# Antibody variants against a SnoaL-like domain

The site on this target, a SnoaL-like domain-containing protein from Bacillota, posed a problem of mixed chemistry. Acidic and polar loop residues lay near nonpolar side chains from a helix, a loop and a strand. An antibody Fv covering such a surface had to match its shape while compensating the polar groups for the water they lost.

All structures here were computed rather than measured, so every effect on binding is a prediction.

Target sequence: METSLLPKVIQHFITAANKPDPDAYVNCFSEDAIVHDEGKEWAGKAAISKWSAGHHFSVHITLEPEQHKEHEGETIVAFKVDGDFDKTGLPDPLYLDFYFQLRDDKIKQLAIRLSTGWT

Starting Fv: VH: QVQLVQSGAEVKKPGASVKVSCKASGYIFGKNVINWMRQAPGQGLEWMGWINPAFNLTKYADKFQGRVTFTLDTSISTAYMELSRLRSDDTAVYYCARKALGPGGPLDYWGQGTLVTVSS VL: DVVMTQSPLSLPVTLGQPASISCRSSQSVLRSDGINALHWYLQKPGQSPQLLIYKASNRASGVPDRFSGSGSGTDFTLKISRVEAEDVGVYYCMQNFTGPYTFGQGTKLEIK

A model of the two together, with the target as the first chain:
Amino acid sequence: METSLLPKVIQHFITAANKPDPDAYVNCFSEDAIVHDEGKEWAGKAAISKWSAGHHFSVHITLEPEQHKEHEGETIVAFKVDGDFDKTGLPDPLYLDFYFQLRDDKIKQLAIRLSTGWT
Amino acid sequence: QVQLVQSGAEVKKPGASVKVSCKASGYIFGKNVINWMRQAPGQGLEWMGWINPAFNLTKYADKFQGRVTFTLDTSISTAYMELSRLRSDDTAVYYCARKALGPGGPLDYWGQGTLVTVSS
Amino acid sequence: DVVMTQSPLSLPVTLGQPASISCRSSQSVLRSDGINALHWYLQKPGQSPQLLIYKASNRASGVPDRFSGSGSGTDFTLKISRVEAEDVGVYYCMQNFTGPYTFGQGTKLEIK
């Protein structure tokens, strides 16, 4: 997939996620950003930093972008996800949809859902 | 060395809730599924369910569905089990255990157990 | 649900003698990758369960070689070649092939 077609902040997010660079990752979010993941919220950069350390960086998550689209003001990216975590209860391979809402070249809101496939 | 340390014993009245903690150390908390079991006095082991820190996935045994909730606080490497609407037959020792990585992996490390007593 | 049936449920043994515990599952616990999702635990008096044998036949770290596991599919055996005093407790087989995960009833090993 051509990542150069994504908004710059999302390109930086993917790069930071995969490098890995936790500080650059968190810097992609606005001060008042909210992450929604599996029915829970992490509000503000301090909470997002803890969430990313525990759920992404400590288990060496990689995000391979597969497809993207724009829908109702959101940028939605489908990622193939891998890492050093137990896959019990997860599809193999694992695909997640990241729903980005952007404001002022920062991520204002990120929601993460299991992918059900794109048609 | 891997260690799971559980919260202390609890005495509850019927209808109350209990929340048992399980603090992990000696490994990367987010890598492994945590299972919860219980054992009524003088009886065998009963599986309650698991929580996968990867995306906070949960599975509950049907018997406990609607009464049990598993949660995590990854910042302190701690898993929680909350059981609501307690009955006298919920009196048991409650255990957390880590699943070893890989397909068909065992419950390789167990907490010390938490006695929950439910009585009027 | 997969029912795990242990025999015997009570096992009095003379020190130094062998012991054998059977575990049978109501359906196969053999995964498509050839792994048996069948594990053995010992619960010593007053303690939490501890892993003895995993994936039917592999000894956990620190488990003496007098313990061995065998079997596949639906029939599994735990053997102790020479019982020692420290082996007293309740032995459980457990399957995590499919939910709900289930344990056998337990086998209480005692010294005569």

Residues were numbered sequentially along each chain, not by an antibody numbering scheme. Each variant was compared with the reference, meaning the best design up to that point.

## 1. Heavy-chain N52Y

Heavy-chain Asn52, in CDR-H2, hydrogen-bonded to the backbone of target Asp86 and Thr88. With tyrosine there, computed binding stayed about level, and the reference was kept. Tyr52 lay against target Asp86 and Leu90, while heavy-chain Val33 and Trp50 lost their contacts with that loop. The new packing may have offset these losses and the missing hydrogen bonds.

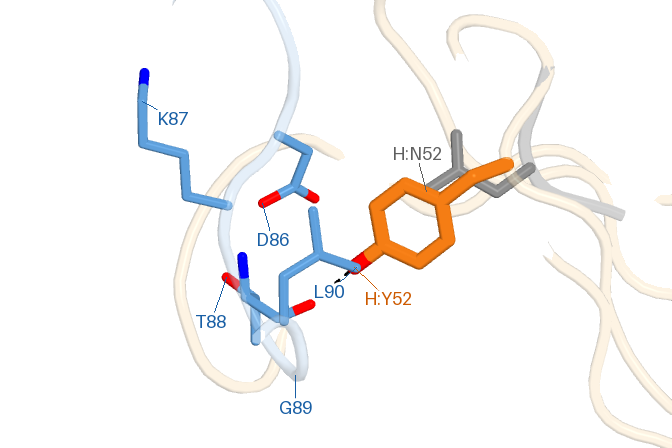
Heavy-chain N52Y beside target Asp86, Thr88 and Leu90, with the old side chain in gray, the new one in orange and target residues in blue. The close-ups each come from a single predicted structure, whose polar contacts are dashed; the text goes by what most predictions agree on, which may be fewer bonds.

## 2. Heavy-chain K31M

In CDR-H1, heavy-chain Lys31 rested on target Asp84 and shared a backbone-to-backbone hydrogen bond with Asp86. The methionine variant was predicted to bind about equally well and was not adopted. Met31 touched target Val59 instead of Asp84 and preserved the backbone bond, suggesting that the positive charge was dispensable.

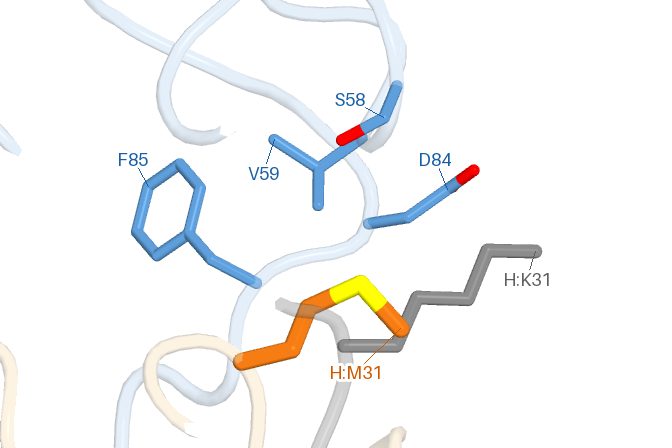
Heavy-chain K31M with target Val59, Asp84 and Phe85.

## 3. Heavy-chain V33N

Asparagine replaced heavy-chain Val33, a CDR-H1 residue lying against target Asp86. The modelled interface improved, and V33N entered the reference. Asn33 still touched Asp86. Elsewhere, heavy-chain Lys99 gained a hydrogen bond to target Thr88, and heavy-chain Leu57 lost contact with target Leu90. A polar amide probably suited the neighboring carboxylate better than valine's methyl groups had.

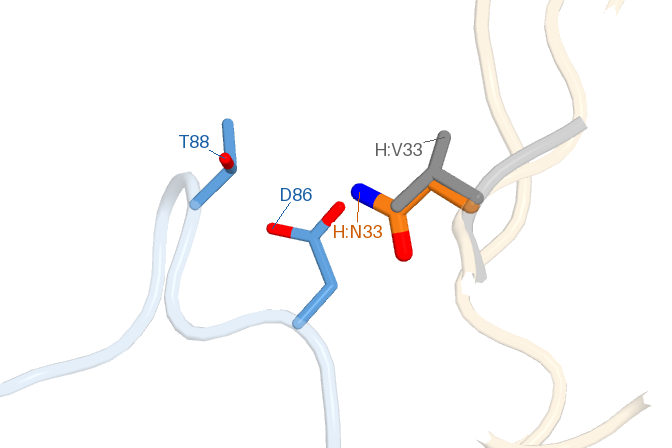
Heavy-chain V33N with target Asp86 and Thr88.

## 4. Heavy-chain L101G

Heavy-chain Leu101, in CDR-H3, also touched target Asp86. Removing its side chain left computed binding essentially unchanged, and leucine stayed. Gly101 made no lasting contact with the target, so the leucine's contact with a charged residue had apparently contributed little.

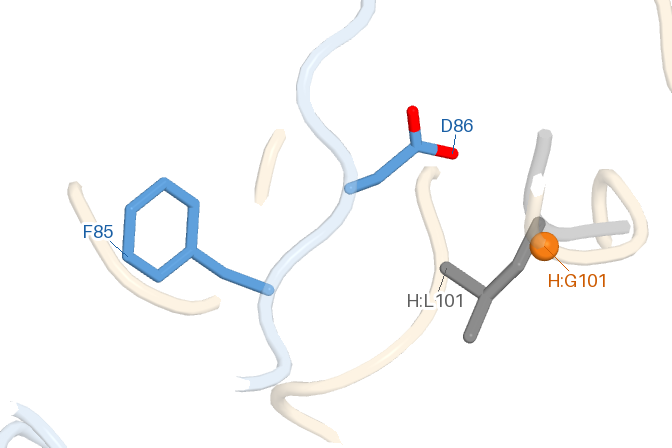
Heavy-chain L101G with target Phe85 and Asp86.

## 5. Heavy-chain G30F

Heavy-chain Gly30, in CDR-H1, only grazed target Val59 and Phe85. With phenylalanine in its place, the variant was predicted to bind far better and became the reference. Phe30 settled against Gly54 and His55 in the target helix, although a backbone hydrogen bond from heavy-chain Ala54 to His55 was lost. Having no side chain, target Gly54 probably offered an open patch that a flat ring could cover.

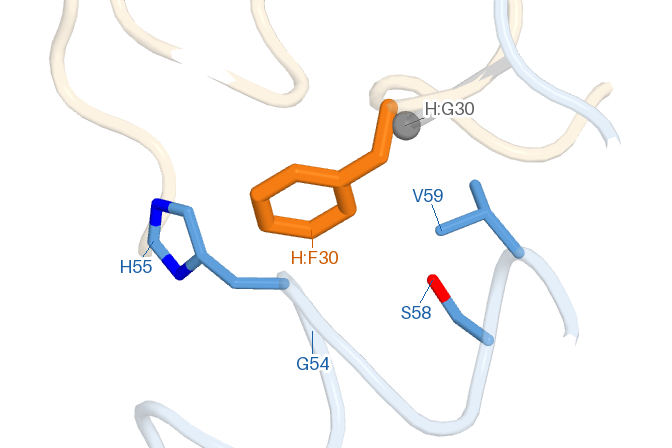
Heavy-chain G30F with target Gly54, His55 and Val59.

## 6. Heavy-chain F55W

Tryptophan replaced heavy-chain Phe55, which reached from CDR-H2 to target Phe85, Leu90 and Leu94. Computed binding went down sharply, so phenylalanine was retained. Trp55 kept Phe85 and Leu94, lost Leu90, and reached target Ile61, Val81 and Leu96. These wider contacts did not explain the drop, though the larger ring may have fitted the hydrophobic cluster only with strain.

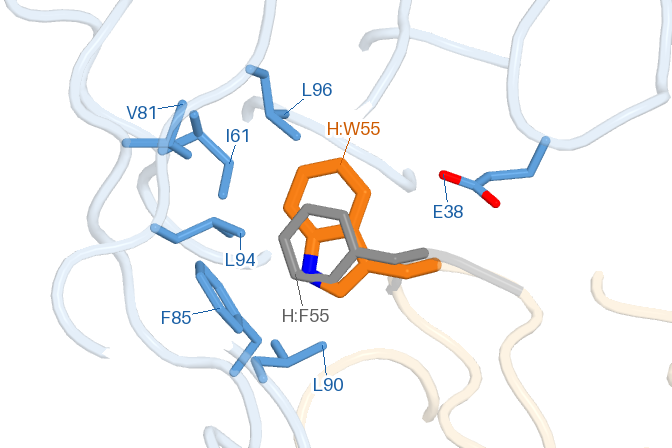
Heavy-chain F55W among target Ile61, Val81, Phe85, Leu90, Leu94 and Leu96.

## 7. Heavy-chain F30S

Heavy-chain Phe30, covering target Gly54 and His55, was changed to serine. The modelled interface deteriorated greatly, and the reference stood. Ser30 hydrogen-bonded to the Gly54 backbone, but that bond, formed in competition with water, was probably a poor exchange for the ring's packing.

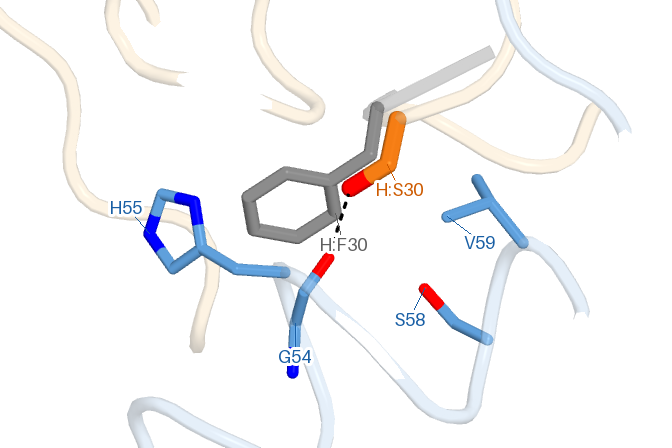
Heavy-chain F30S with target Gly54 and His55.

## 8. Heavy-chain N32D

Heavy-chain Asn32, in CDR-H1, made only marginal contact with target Asp86. The aspartate variant was predicted to bind worse and was set aside. Asp32 had no persistent target contact, and repulsion between its carboxylate and that of Asp86 was a plausible cause of the decline.

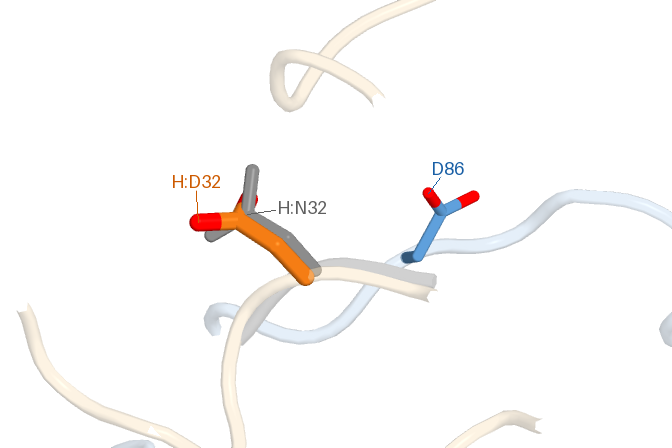
Heavy-chain N32D with target Asp86.

## 9. Heavy-chain F30P

Proline took the place of heavy-chain Phe30, whose ring lay on target Gly54 and His55. Computed binding went down, and Phe30 was kept. Pro30 merely brushed target Gly54, Ser58, Val59 and Phe85, while heavy-chain Phe55 picked up target Val81. Though nonpolar, proline's compact ring seemed too small to cover the helix as phenylalanine had.

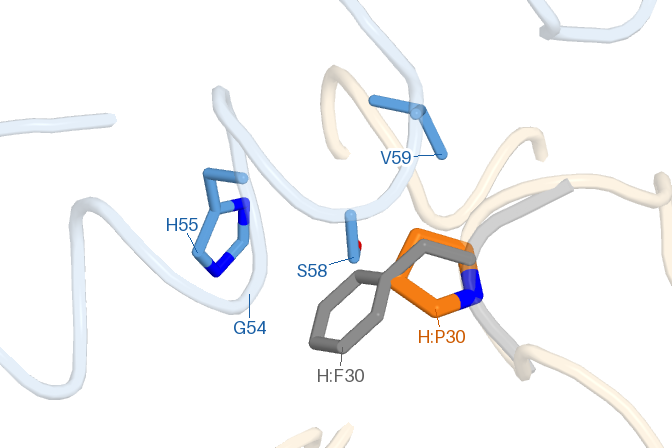
Heavy-chain F30P with target Gly54, His55, Ser58 and Val59.

## 10. Heavy-chain A54L

In CDR-H2, heavy-chain Ala54 touched target Phe85. Lengthening it to leucine improved the modelled interface, and A54L was carried forward. Leu54 spanned target His55, Val59 and Phe85, and heavy-chain Leu101 also came into contact with Phe85. The longer side chain likely filled a largely nonpolar space between the target's helix and loop.

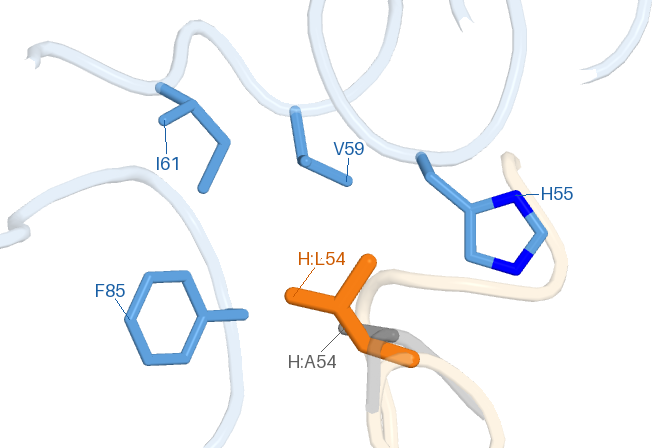
Heavy-chain A54L with target His55, Val59 and Phe85.

## 11. Heavy-chain L101N

Heavy-chain Leu101, now against target Phe85 and Asp86, was exchanged for asparagine. The variant was predicted to bind much like the reference, which was retained. Asn101 only skimmed target Asp84, Phe85 and Asp86. As with glycine, giving up close packing here appeared to cost little.

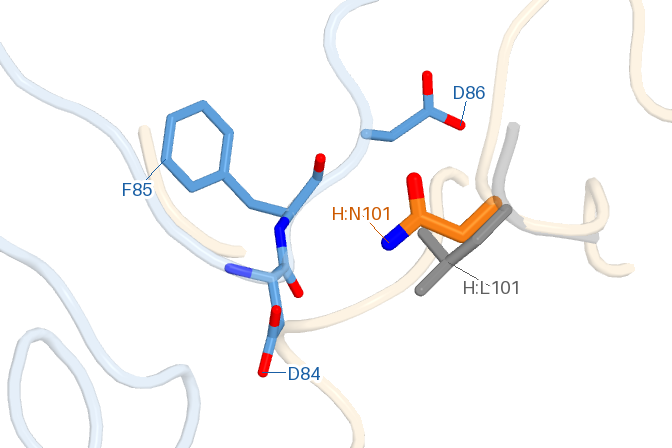
Heavy-chain L101N with target Asp84, Phe85 and Asp86.

## 12. Heavy-chain W50Q

Heavy-chain Trp50, in CDR-H2, lay across target Thr88 and Gly89. With glutamine, computed binding went down, so tryptophan stayed. Gln50 scarcely reached Thr88, although heavy-chain Lys99 gained a hydrogen bond to that residue. The broad indole probably gave the target loop a supporting surface that a flexible amide could not supply.

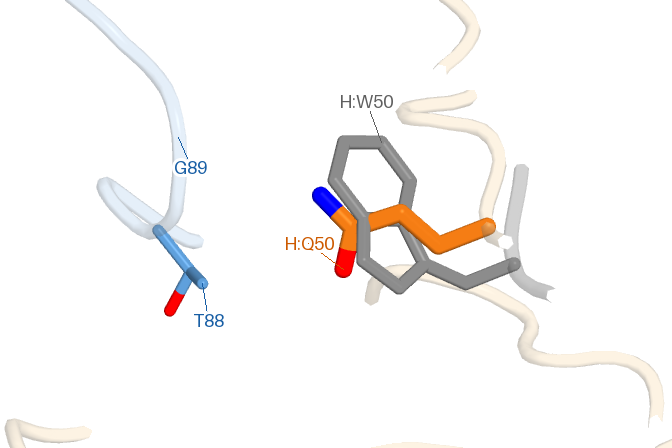
Heavy-chain W50Q with target Thr88 and Gly89.

## 13. Heavy-chain I28H

Histidine replaced heavy-chain Ile28, a CDR-H1 residue in light contact with target Ser58 and Val59. The modelled interface deteriorated, and the substitution was dropped. His28 both pressed against Ser58 and hydrogen-bonded to it, so the contacts alone did not account for the result. Stripping water from the imidazole may have cost more than the bond returned.

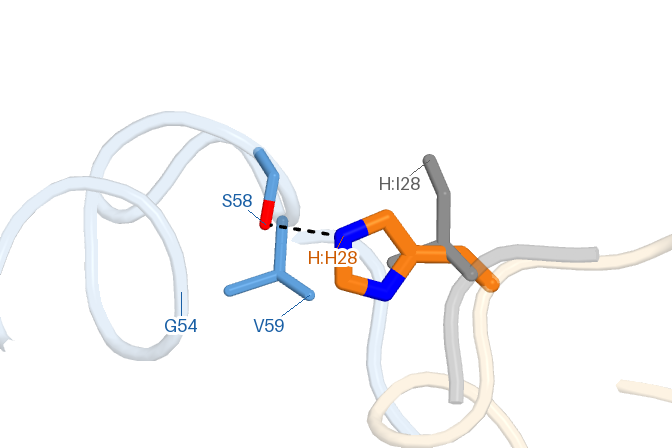
Heavy-chain I28H with target Gly54, Ser58 and Val59.

## 14. Heavy-chain L54I

Heavy-chain Leu54, nestled among target His55, Val59 and Phe85, was changed to its isomer isoleucine. This variant was predicted to bind worse, leaving leucine in place. Ile54 touched the same residues, which pointed to a subtler cause. Branching closer to the backbone may have loosened the fit or strained CDR-H2.

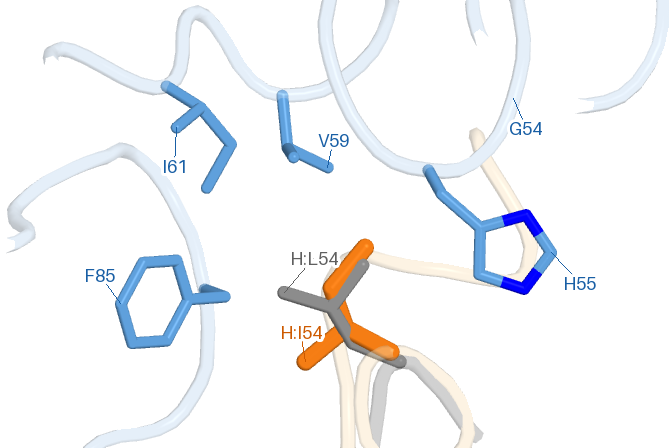
Heavy-chain L54I with target His55, Val59 and Phe85.

## 15. Heavy-chain F30D

Aspartate was substituted for heavy-chain Phe30, the partner of target Gly54 and His55. Computed binding went down steeply, and the reference held. Asp30 made only glancing contact with target Gly54, His55 and Val59. Lost ring packing was again the likely cause, perhaps compounded by the cost of partly burying a charge.

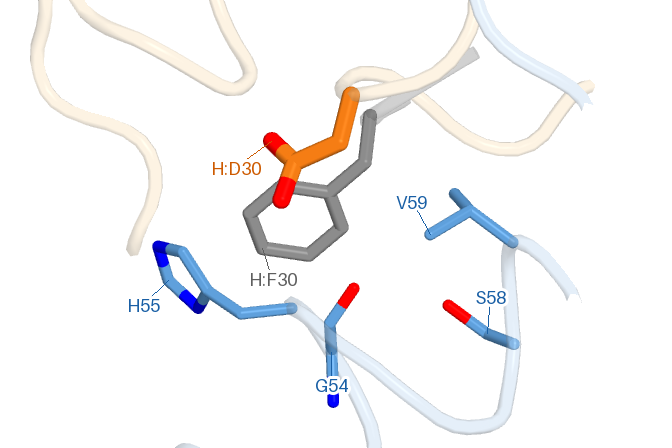
Heavy-chain F30D with target Gly54, His55 and Val59.

## 16. Heavy-chain K99R

Heavy-chain Lys99, in CDR-H3, lay against target Asp86 and formed a salt bridge with it. With arginine, the modelled interface was about as good as before, and lysine was kept. Arg99 preserved both interactions and added a hydrogen bond to target Thr88. Either cation seemed adequate, with no evident benefit from the extra bond.

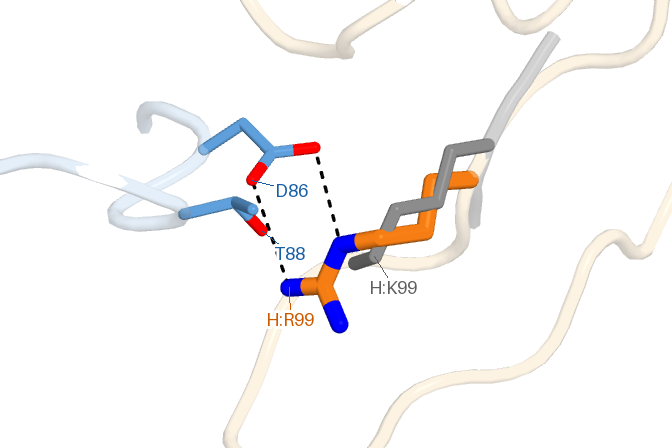
Heavy-chain K99R with target Asp86 and Thr88.

## The final design

The best design of the series was variant 10, which carried heavy-chain G30F, V33N and A54L with the light-chain sequence unchanged. It was predicted to bind far better than the starting Fv, and its interface was modelled with confidence.

Final Fv: VH: QVQLVQSGAEVKKPGASVKVSCKASGYIFFKNNINWMRQAPGQGLEWMGWINPLFNLTKYADKFQGRVTFTLDTSISTAYMELSRLRSDDTAVYYCARKALGPGGPLDYWGQGTLVTVSS VL: DVVMTQSPLSLPVTLGQPASISCRSSQSVLRSDGINALHWYLQKPGQSPQLLIYKASNRASGVPDRFSGSGSGTDFTLKISRVEAEDVGVYYCMQNFTGPYTFGQGTKLEIK

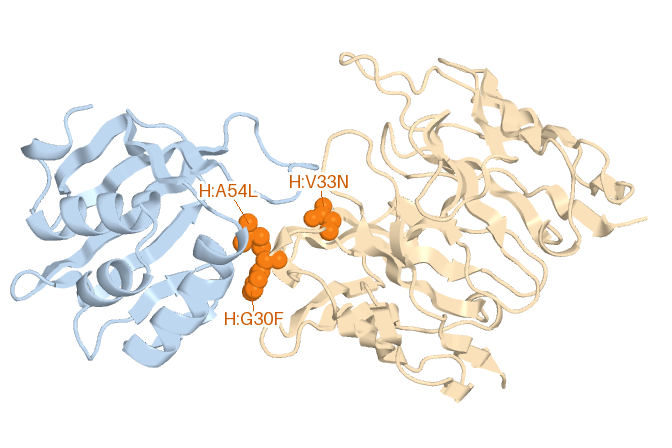
The whole final complex, with the target in pale blue, the binder in pale orange and the side chains that differ from the start as orange spheres.

## What the predictions favored

Heavy-chain CDR residues carried the interface. Over the target helix and the adjoining hydrophobic cluster, the predictions favored nonpolar side chains of particular shapes: Phe30 on target Gly54 and His55, Leu54 among target His55, Val59 and Phe85, and Phe55 against target Phe85, Leu90 and Leu94. They also favored the broad ring of heavy-chain Trp50 on target Thr88 and Gly89.

Around target Asp86, the favored arrangement was mostly polar, with heavy-chain Asn33 alongside it, lysine or arginine at heavy-chain position 99 pairing with its charge, and heavy-chain Lys31 and Asn52 bonding to its backbone. Heavy-chain positions 31, 52 and 101 tolerated the substitutions tried.

On the heavy chain, the predictions argued against small or polar residues at 30, an acid at 32, histidine at 28, glutamine at 50, isoleucine at 54 and tryptophan at 55. An added hydrogen bond or a wider spread of contacts did not reliably raise computed binding, which appeared to depend more on matching each side chain's shape and polarity to the surface it faced.